# Designing a minibinder for a Neoptera methyltransferase-like protein

The target is electron transfer flavoprotein beta subunit lysine methyltransferase-like isoform X3, from Neoptera.

Target sequence, possibly a single domain: MLCTTAKGSRLRHLIQQHTEVSRDHLTPEIALHLITPSCELWECKDQAQVPFSDPYWAFYWPGGQAVARYLLDNPKTVCGFHVLDVGSGSGACAIAAAKAGAQSVTANDIDPVAGEAILLNCSLNQVNVNVSLNDIIGNTCFEWDIILLGDVLYDTEFAQRLQPWIKSLQNAGKTIFVGDPGRHAMNVIPKGNLQLLATYSLPPQTNLENRGFSTAFVWKIL

Starting binder: SRKLKKKYLKELKDQLQKVIELARKYKKASDDKKKKYLKELKEAVKEFFKLAKEYEKLFPDSADRIDPYLILVDRIMQKFLPEELNQ

Here is the predicted structure of the unmutated complex.
């Protein structure tokens, strides 16, 4: 669903100007507007500043790539279920869930620029995904069966906030997948609560873009 | 502390913006101004990495948080300052 507000239209235009559509990652089935090495951010026409203050959504991080790859390879994981993608960024995991036959998909991110990028990427891939900009942490998630956590454990303090919420969701019967390349903040989750489902080798060019990570993992929360 | 971490993250984002602006100025500069902007760009990149190293030292458990900024500055260096990469 595309946002039609005047601010949303300006953000989408800026995203299109300063990103490149890329399939050069673990999920070539999914086209994404990304800031690639070819993108020349310094070529901002009629702009005096960086068009995006915090462009994490413009990178396809290794944990998200792993989750999206896993869903595309194992569509029964989400087919017919209601899926929430937390900290969605580019929307790649949400798009993968939609392509895999999820009954409904919500991509959640508190950054409104990420929200517009998700809409653009959904349109690009011809999928329908609901966008939520609310701070979803602590939500009971009654409307969702499956929770996707790609690259959300990037900061130990934030991960400590997430852990009790993750536990609460697991106790409520939600299926929770975590994708991560092995960041330090993963240590917040006890190893006995993680079931390794998949390991993926990242392409060499992705390794350089991912600051030295060459692998990414998918776990299910126990 | 959380307050100090937020301050460093803001300073890193502000410095990234300065690096991008100086790269733009250098790219568009007339020949007589190119040396000035290149020098300013080098100085801004050095200041960025100084801030990044301080952040990583103070907050090793959150080092991955600044990866987007590092990637973007590295790309600017590859384009405009290749000698600084081979230091």
């Amino acid at each position: 669903m595309l946002c039609t507000t005047a601010k949303g239209s300006r953000l989408r235009h800026l995203i299109q100007q300063h990103t490149e559509v890329s399939r050069d990652h673990l999920t070539p089935e999914i086209a994404l507007h990304l800031i690639t090495p070819s993108c020349e951010l310094w070529e901002c026409k009629d702009q005096a500043q960086v068009p995006f203050s915090d462009p994490y959504w413009a990178f396809y991080w290794p944990g998200g790539q792993a989750v999206a790859r896993y869903l595309l390879d194992n569509p029964k994981t989400v087919c017919g279920f209601h899926v929430l993608d937390v900290g969605s960024g580019s929307g790649a995991c949400a798009i993968a869930a939609a392509k895999a036959g999820a009954q409904s998909v919500t991509a959640n991110d508190i950054d409104p620029v990420a929200g517009e990028a998700i809409l653009l990427n959904c349109s690009l891939n011809q999928v329908n995904v609901n966008v939520s900009l609310n701070d979803i942490i602590g939500n009971t998630c009654f409307e969702w069966d499956i929770i996707l956590l790609g690259d959300v454990l990037y900061d130990t303090e934030f991960a400590q906030r997430l852990q009790p919420w993750i536990k609460s969701l697991q106790n409520a019967g939600k299926t929770i997948f975590v994708g991560d390349p092995g960041r330090h903040a993963m240590n917040v989750i006890p190893k006995g609560n993680l079931q390794l489902l998949a390991t993926y080798s990242l392409p060499p060019q992705t390794n350089l873009e991912n600051r030295g990570f060459s692998t990414a993992f998918v776990w299910k929360i126990l | 502390s959380r307050k100090l971490k937020k301050k460093y993250l803001k300073e890193l984002k502000d410095q990234l913006q300065k690096v991008i602006e100086l790269a733009r100025k250098y790219k568009k500069a007339s020949d007589d101004k190119k040396k000035k902007y290149l020098k300013e760009l080098k100085e801004a990149v050095k200041e960025f990495f100084k801030l990044a190293k301080e952040y990583e030292k103070l907050f090793p458990d959150s080092a991955d948080r600044i990866d987007p900024y590092l990637i973007l500055v590295d790309r600017i260096m590859q384009k405009f300052l290749p000698e600084e990469l081979n230091q």

All structures and binding outcomes here are computed predictions rather than laboratory measurements.

## Aspartate 64 to glutamate

Q: What does a longer acidic side chain do here?

A: It is favored by the calculation, giving a new working design. Glu64 keeps the salt bridge to target Arg183 and also meets target Arg211, probably thanks to its extra reach. Binder Glu56 and Ala63 gain bonds to that same Arg211, while binder Arg2 leaves target Glu157.

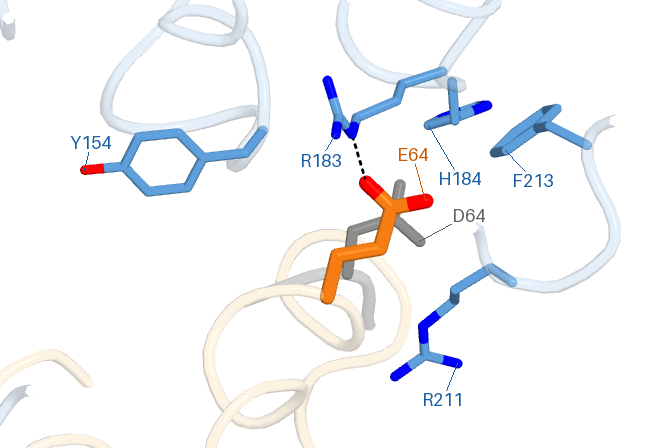
Aspartate 64 to glutamate, with the old side chain gray, the new orange, and target residues including Arg183 and Arg211 blue. Throughout, dashed lines are the polar contacts of just the one model drawn; the text goes by what most predictions agree on, which may be fewer bonds.

## Arginine 75 to tyrosine

Q: How does an aromatic ring compare with a positive charge?

A: The calculation favors tyrosine, which is carried forward. Arg75 bonds to the backbone of target Ile35 and Thr36 and pairs with target Glu209. Tyr75 instead lies against all three and keeps touching target Pro37, suggesting that this surface suits a broad ring better than a flexible, charged chain.

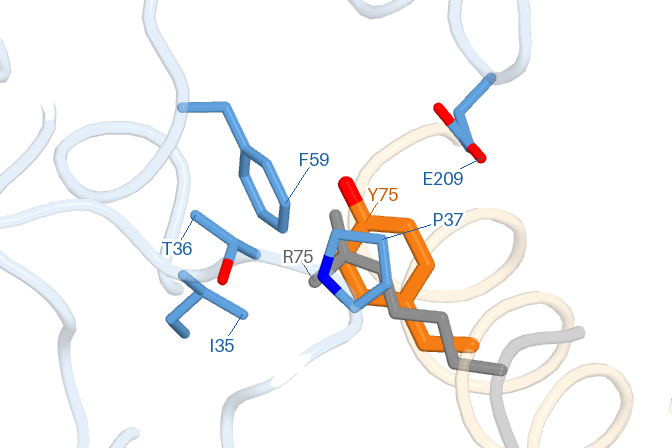
Arginine 75 to tyrosine, beside target Ile35, Thr36, Pro37 and Glu209.

## Arginine 24 to valine, glutamate 56 to aspartate, glutamine 78 to proline

Q: What happens when three helices change together?

A: This design is strongly disfavored and set aside. Val24 still touches target Trp42, but Asp56 loses the salt bridge to target Arg211, and Pro78 gives up a faint contact with target Pro37. Proline lacks the backbone hydrogen a helix needs, making it a plausible but unproven culprit.

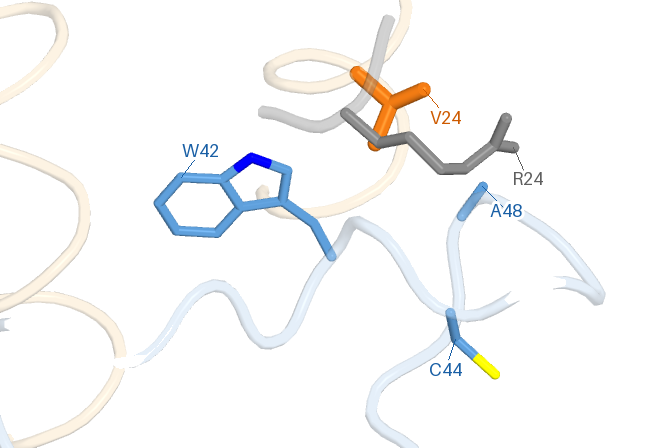
Arginine 24 to valine, with target Trp42, Cys44 and Ala48.

## Glutamate 64 to lysine, arginine 65 to tyrosine, isoleucine 71 to valine

Q: How do a reversed charge, a ring and a smaller side chain fare?

A: The calculation heavily disfavors them, so the working design stands. Lys64 trades target Arg183 and Arg211 for Phe213, and Val71 loses target Trp61, although Tyr65 gains target Tyr154. Charge repulsion and looser packing may both contribute.

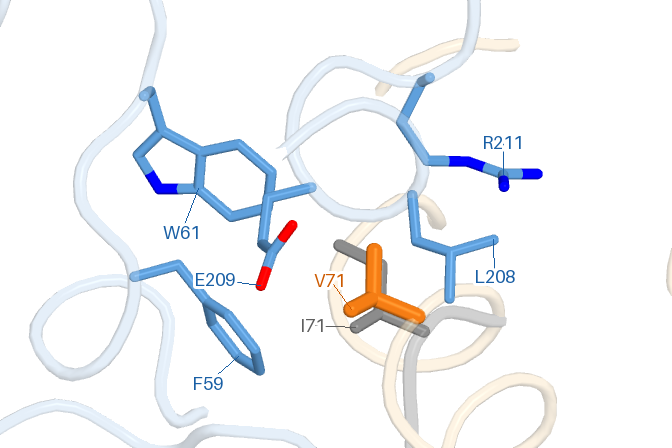
Isoleucine 71 to valine, near target Phe59, Trp61 and Glu209.

## Lysine 13 to isoleucine, glutamine 17 to histidine, aspartate 61 to leucine

Q: What follows from swapping two charges for nonpolar groups and adding histidine?

A: The combination is strongly disfavored and dropped. Ile13 forfeits a salt bridge to target Asp54, though binder Arg65 forms one instead. His17 gains target Val50, and Leu61 keeps the contacts with target Thr156. These shifts do not explain so large a setback.

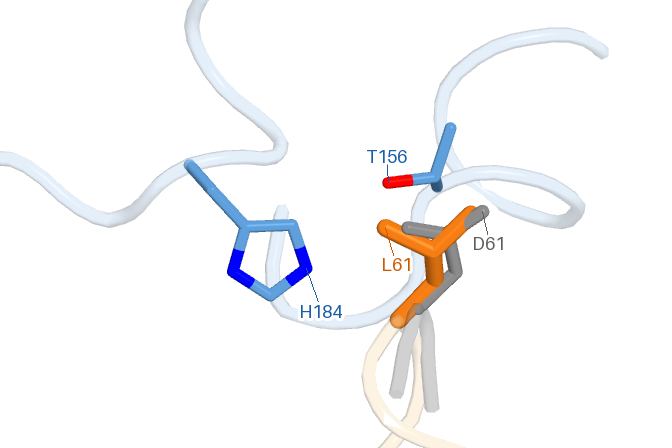
Aspartate 61 to leucine, beside target Thr156 and His184.

## Glutamate 56 to lysine

Q: Does the sign of this charge matter?

A: The calculation is about indifferent, and glutamate stays. A salt bridge with target Arg211 gives way to two neighboring positive charges, while binder Leu70 and Ile71 settle against that arginine. Either the bridge contributes little or the new packing compensates.

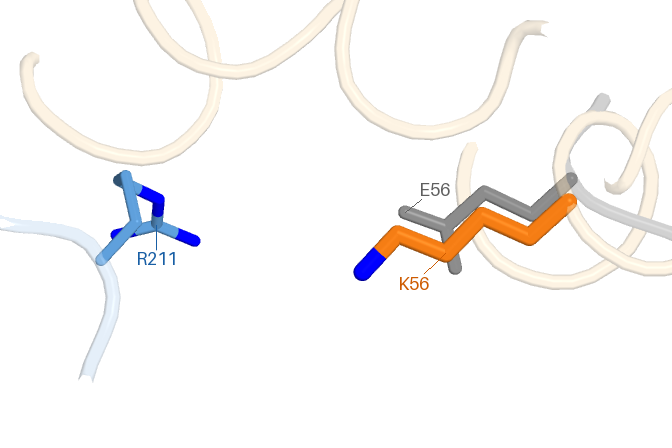
Glutamate 56 to lysine, with target Arg211.

## Arginine 65 to histidine, isoleucine 66 to proline, leucine 72 to methionine

Q: What comes of altering a binder loop and the following helix?

A: Favored by the calculation, this becomes the working design. His65 replaces a backbone hydrogen bond to target Tyr56 with packing among target Tyr56, Trp61, Tyr154 and Arg183. Pro66 rests on target Trp61 and Arg211, where isoleucine only grazes the surface. Met72 keeps target Ile35 and Leu41 but releases Phe59. A stiffer, closer-fitting loop may be responsible, though no single change can take the credit.

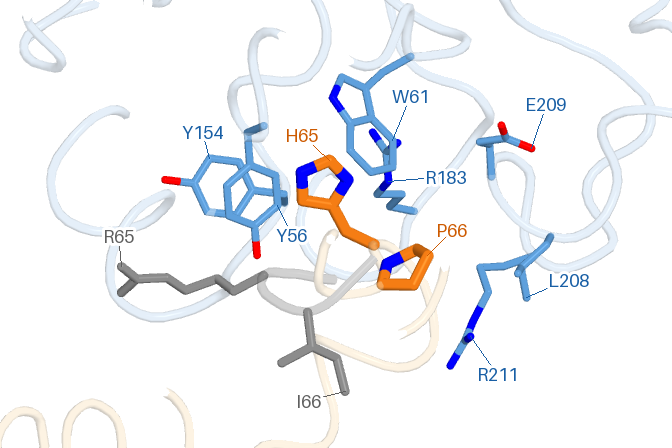
Arginine 65 to histidine and isoleucine 66 to proline, with the old binder overlaid on the new pose, near target Tyr56, Trp61, Tyr154 and Arg211.

## Tyrosine 75 to arginine

Q: How does the original residue do alongside the new loop?

A: Arginine is strongly disfavored, and tyrosine remains. Tyr75 by now hydrogen-bonds to target Glu209 as well as covering target Ile35, Thr36 and Pro37. Arg75 holds only the last two, which again suggests that the ring fits this patch better.

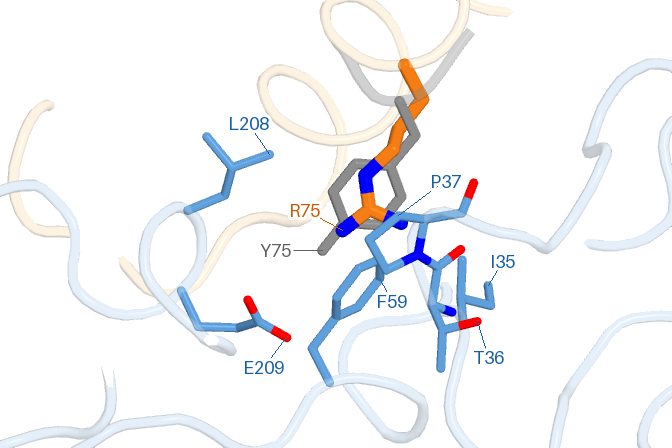
Tyrosine 75 to arginine, among target Ile35, Thr36, Pro37 and Glu209.

## Alanine 23 to glutamine

Q: What does a larger, polar residue do in the first helix?

A: The calculation disfavors it, so alanine is retained. Ala23 sits against target Trp42, whereas Gln23 merely brushes it, and binder Met72 and Ile76 lose target Leu41. A small methyl group seems to let the binder settle more closely here.

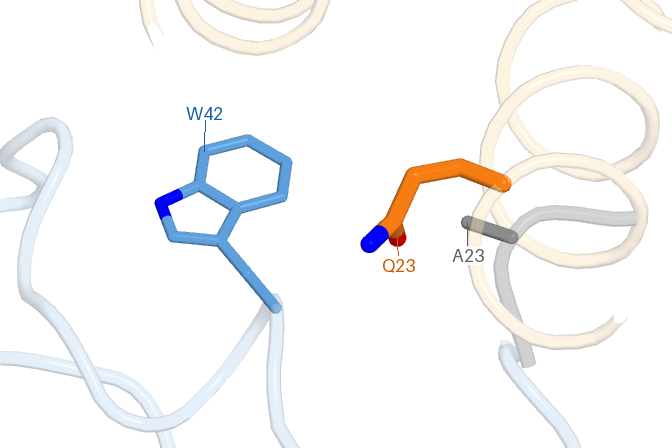
Alanine 23 to glutamine, next to target Trp42.

## Methionine 72 to phenylalanine

Q: How does a rigid ring compare with a flexible nonpolar chain?

A: It is disfavored by a wide margin and is not kept. Phe72 retains target Ile35 and Leu41 and adds Val50, Pro55 and Phe59. However, binder Lys13, Ala23 and Ile76 lose their packing against target Val50, Trp42 and Leu41, respectively. The ring may act as a wedge, gaining contacts at its neighbors' expense.

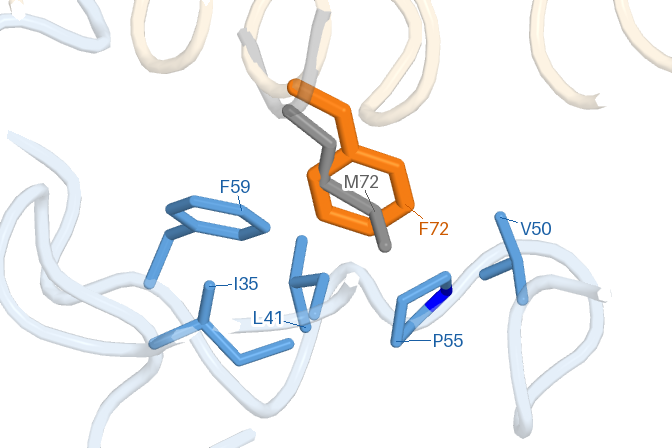
Methionine 72 to phenylalanine, among target Ile35, Leu41, Val50, Pro55 and Phe59.

## Alanine 23 to aspartate, glutamate 64 to glycine, aspartate 67 to leucine, tyrosine 75 to arginine

Q: What results from four changes spread across the interface?

A: The calculation strongly disfavors the set, and none is adopted. The binder cannot be placed reliably, so the fate of its contacts with target Trp42, Arg183 and Glu209 is unknown. Arg75 is costly alone and probably contributes here.

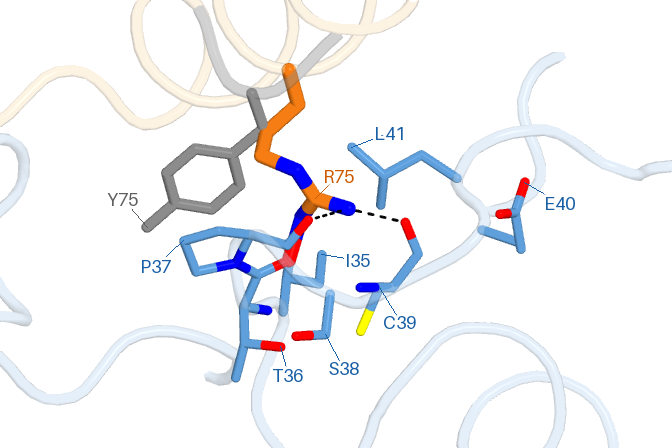
Tyrosine 75 to arginine, with target residues Ile35 through Leu41.

## Glutamine 17 to glutamate

Q: What happens when this amide becomes an acid?

A: The change is neither clearly favored nor disfavored, and the working design stands. Glu17 stays against target Val50, loses target Gln49, and moves its hydrogen bond from the target backbone at Ala48 to Val50, apparently an even exchange.

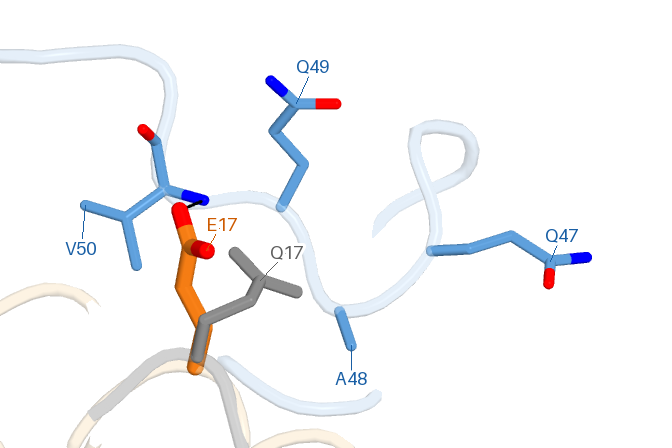
Glutamine 17 to glutamate, beside target Ala48, Gln49 and Val50.

## Glutamate 40 to glutamine

Q: Does removing a charge from the second helix matter?

A: The calculation rates both versions about alike, and glutamate remains. Neither binder residue holds a lasting contact with the target. Binder Tyr69 gains target Pro55 without evident benefit.

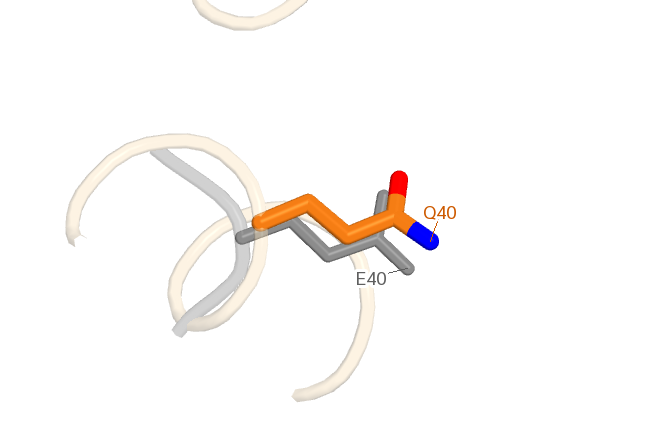
Glutamate 40 to glutamine, with no target residue close enough to draw.

## Leucine 51 to isoleucine

Q: What does moving a side-chain branch do?

A: The computed result is essentially unchanged, so leucine stays. Both residues lie away from the target. Binder Gln17 loses its hydrogen bond to target Ala48, suggesting that this bond is dispensable.

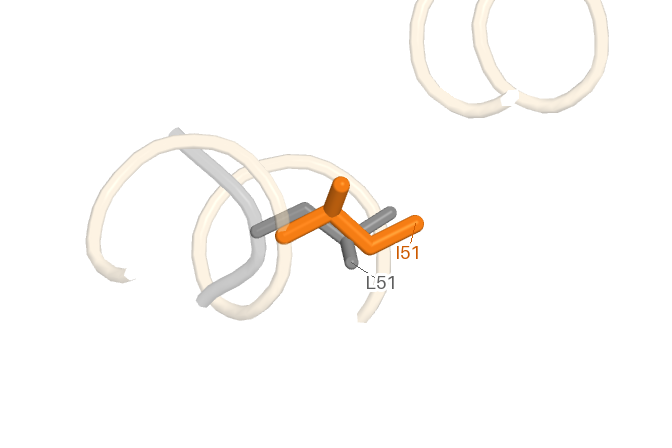
Leucine 51 to isoleucine, with no target residue near enough to show.

## Proline 68 to valine

Q: How does valine fare at the start of the fourth helix?

A: It is disfavored by the calculation, and proline is kept. Val68 preserves contact with target Asp54, Pro55, Tyr56 and Phe59 and adds Trp61. Yet binder His65 loses target Tyr56, and binder Pro66 loses target Trp61. Proline's constrained backbone may hold the preceding loop in position.

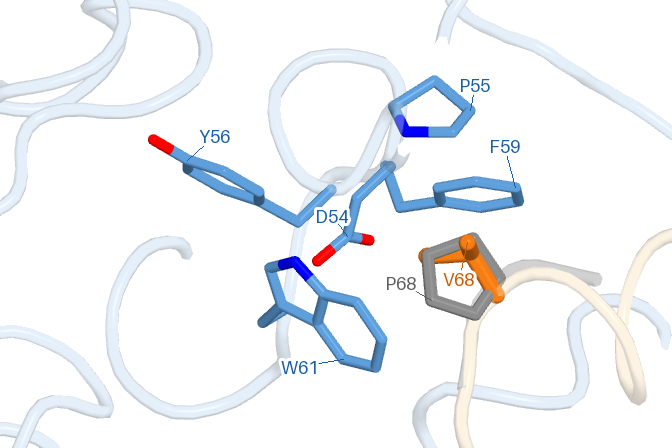
Proline 68 to valine, near target Pro55, Tyr56, Phe59 and Trp61.

## Glutamine 17 to glutamate, phenylalanine 49 to leucine, aspartate 67 to histidine, glutamine 78 to leucine

Q: What follows from adding one acid, replacing another and introducing two leucines?

A: The calculation favors this design, and all four changes are kept. Asp67 sits near the like charge of target Asp54, whereas His67 hydrogen-bonds to it and touches target Tyr56. Glu17 bonds to the backbone of target Val50, Leu49 has no stable target partner, and Leu78 skims target Pro37 and Leu208. Binder Asp74 also gains a salt bridge to target Arg211. Since Glu17 alone makes little difference, relief of repulsion is a plausible explanation, but His67 is never tested separately.

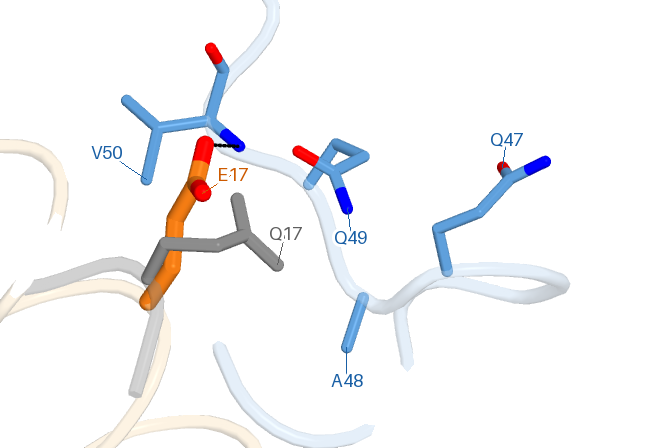
Glutamine 17 to glutamate, with target residues Gln47 through Val50.

## The final design

This last working design is the best overall, strongly favored by the calculation over the start. It carries Glu17, Leu49, Glu64, His65, Pro66, His67, Met72, Tyr75 and Leu78, and its interface is predicted with confidence.

Final sequence: SRKLKKKYLKELKDQLEKVIELARKYKKASDDKKKKYLKELKEAVKEFLKLAKEYEKLFPDSAEHPHPYLIMVDYIMLKFLPEELNQ

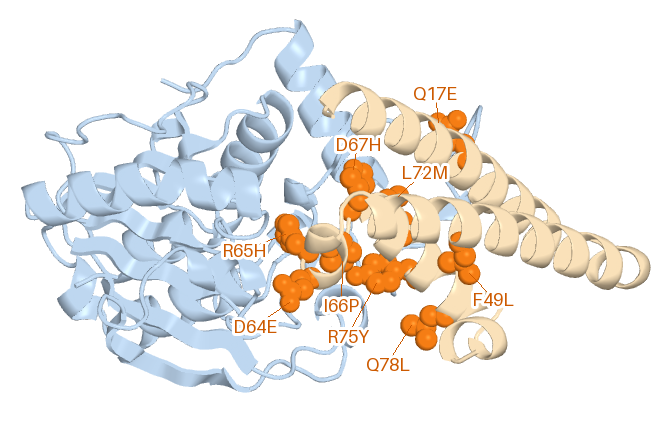
The final complex, with the target pale blue, the binder pale orange, and side chains that differ from the start as orange spheres.

## What this target wants from a binder

The predictions favor tyrosine at binder position 75, with its ring against target Ile35, Pro37 and Phe59 and a hydrogen bond to target Glu209. They prefer glutamate at 64, beside target Arg183, and proline at 68, against target Tyr56 and Phe59. Single changes support all three choices. Between Glu64 and Pro68, the compact rings of binder His65, Pro66 and His67 meet target Asp54, Tyr56, Trp61 and Tyr154, although their support comes only from combined changes.

Around target Leu41 and Trp42, the predictions favor modest nonpolar side chains: small Ala23 and flexible Met72 on the binder, accompanied by its Ile76 and Phe80. Binder position 17 accepts either glutamine or glutamate beside target Val50.

On the binder, the predictions argue against arginine at 75, phenylalanine at 72, glutamine at 23 and valine at 68. With less certainty, they discourage lysine at 64, an acid at 67 and proline at 78. Extra contacts appear to be a poor bargain when they displace the packing around them.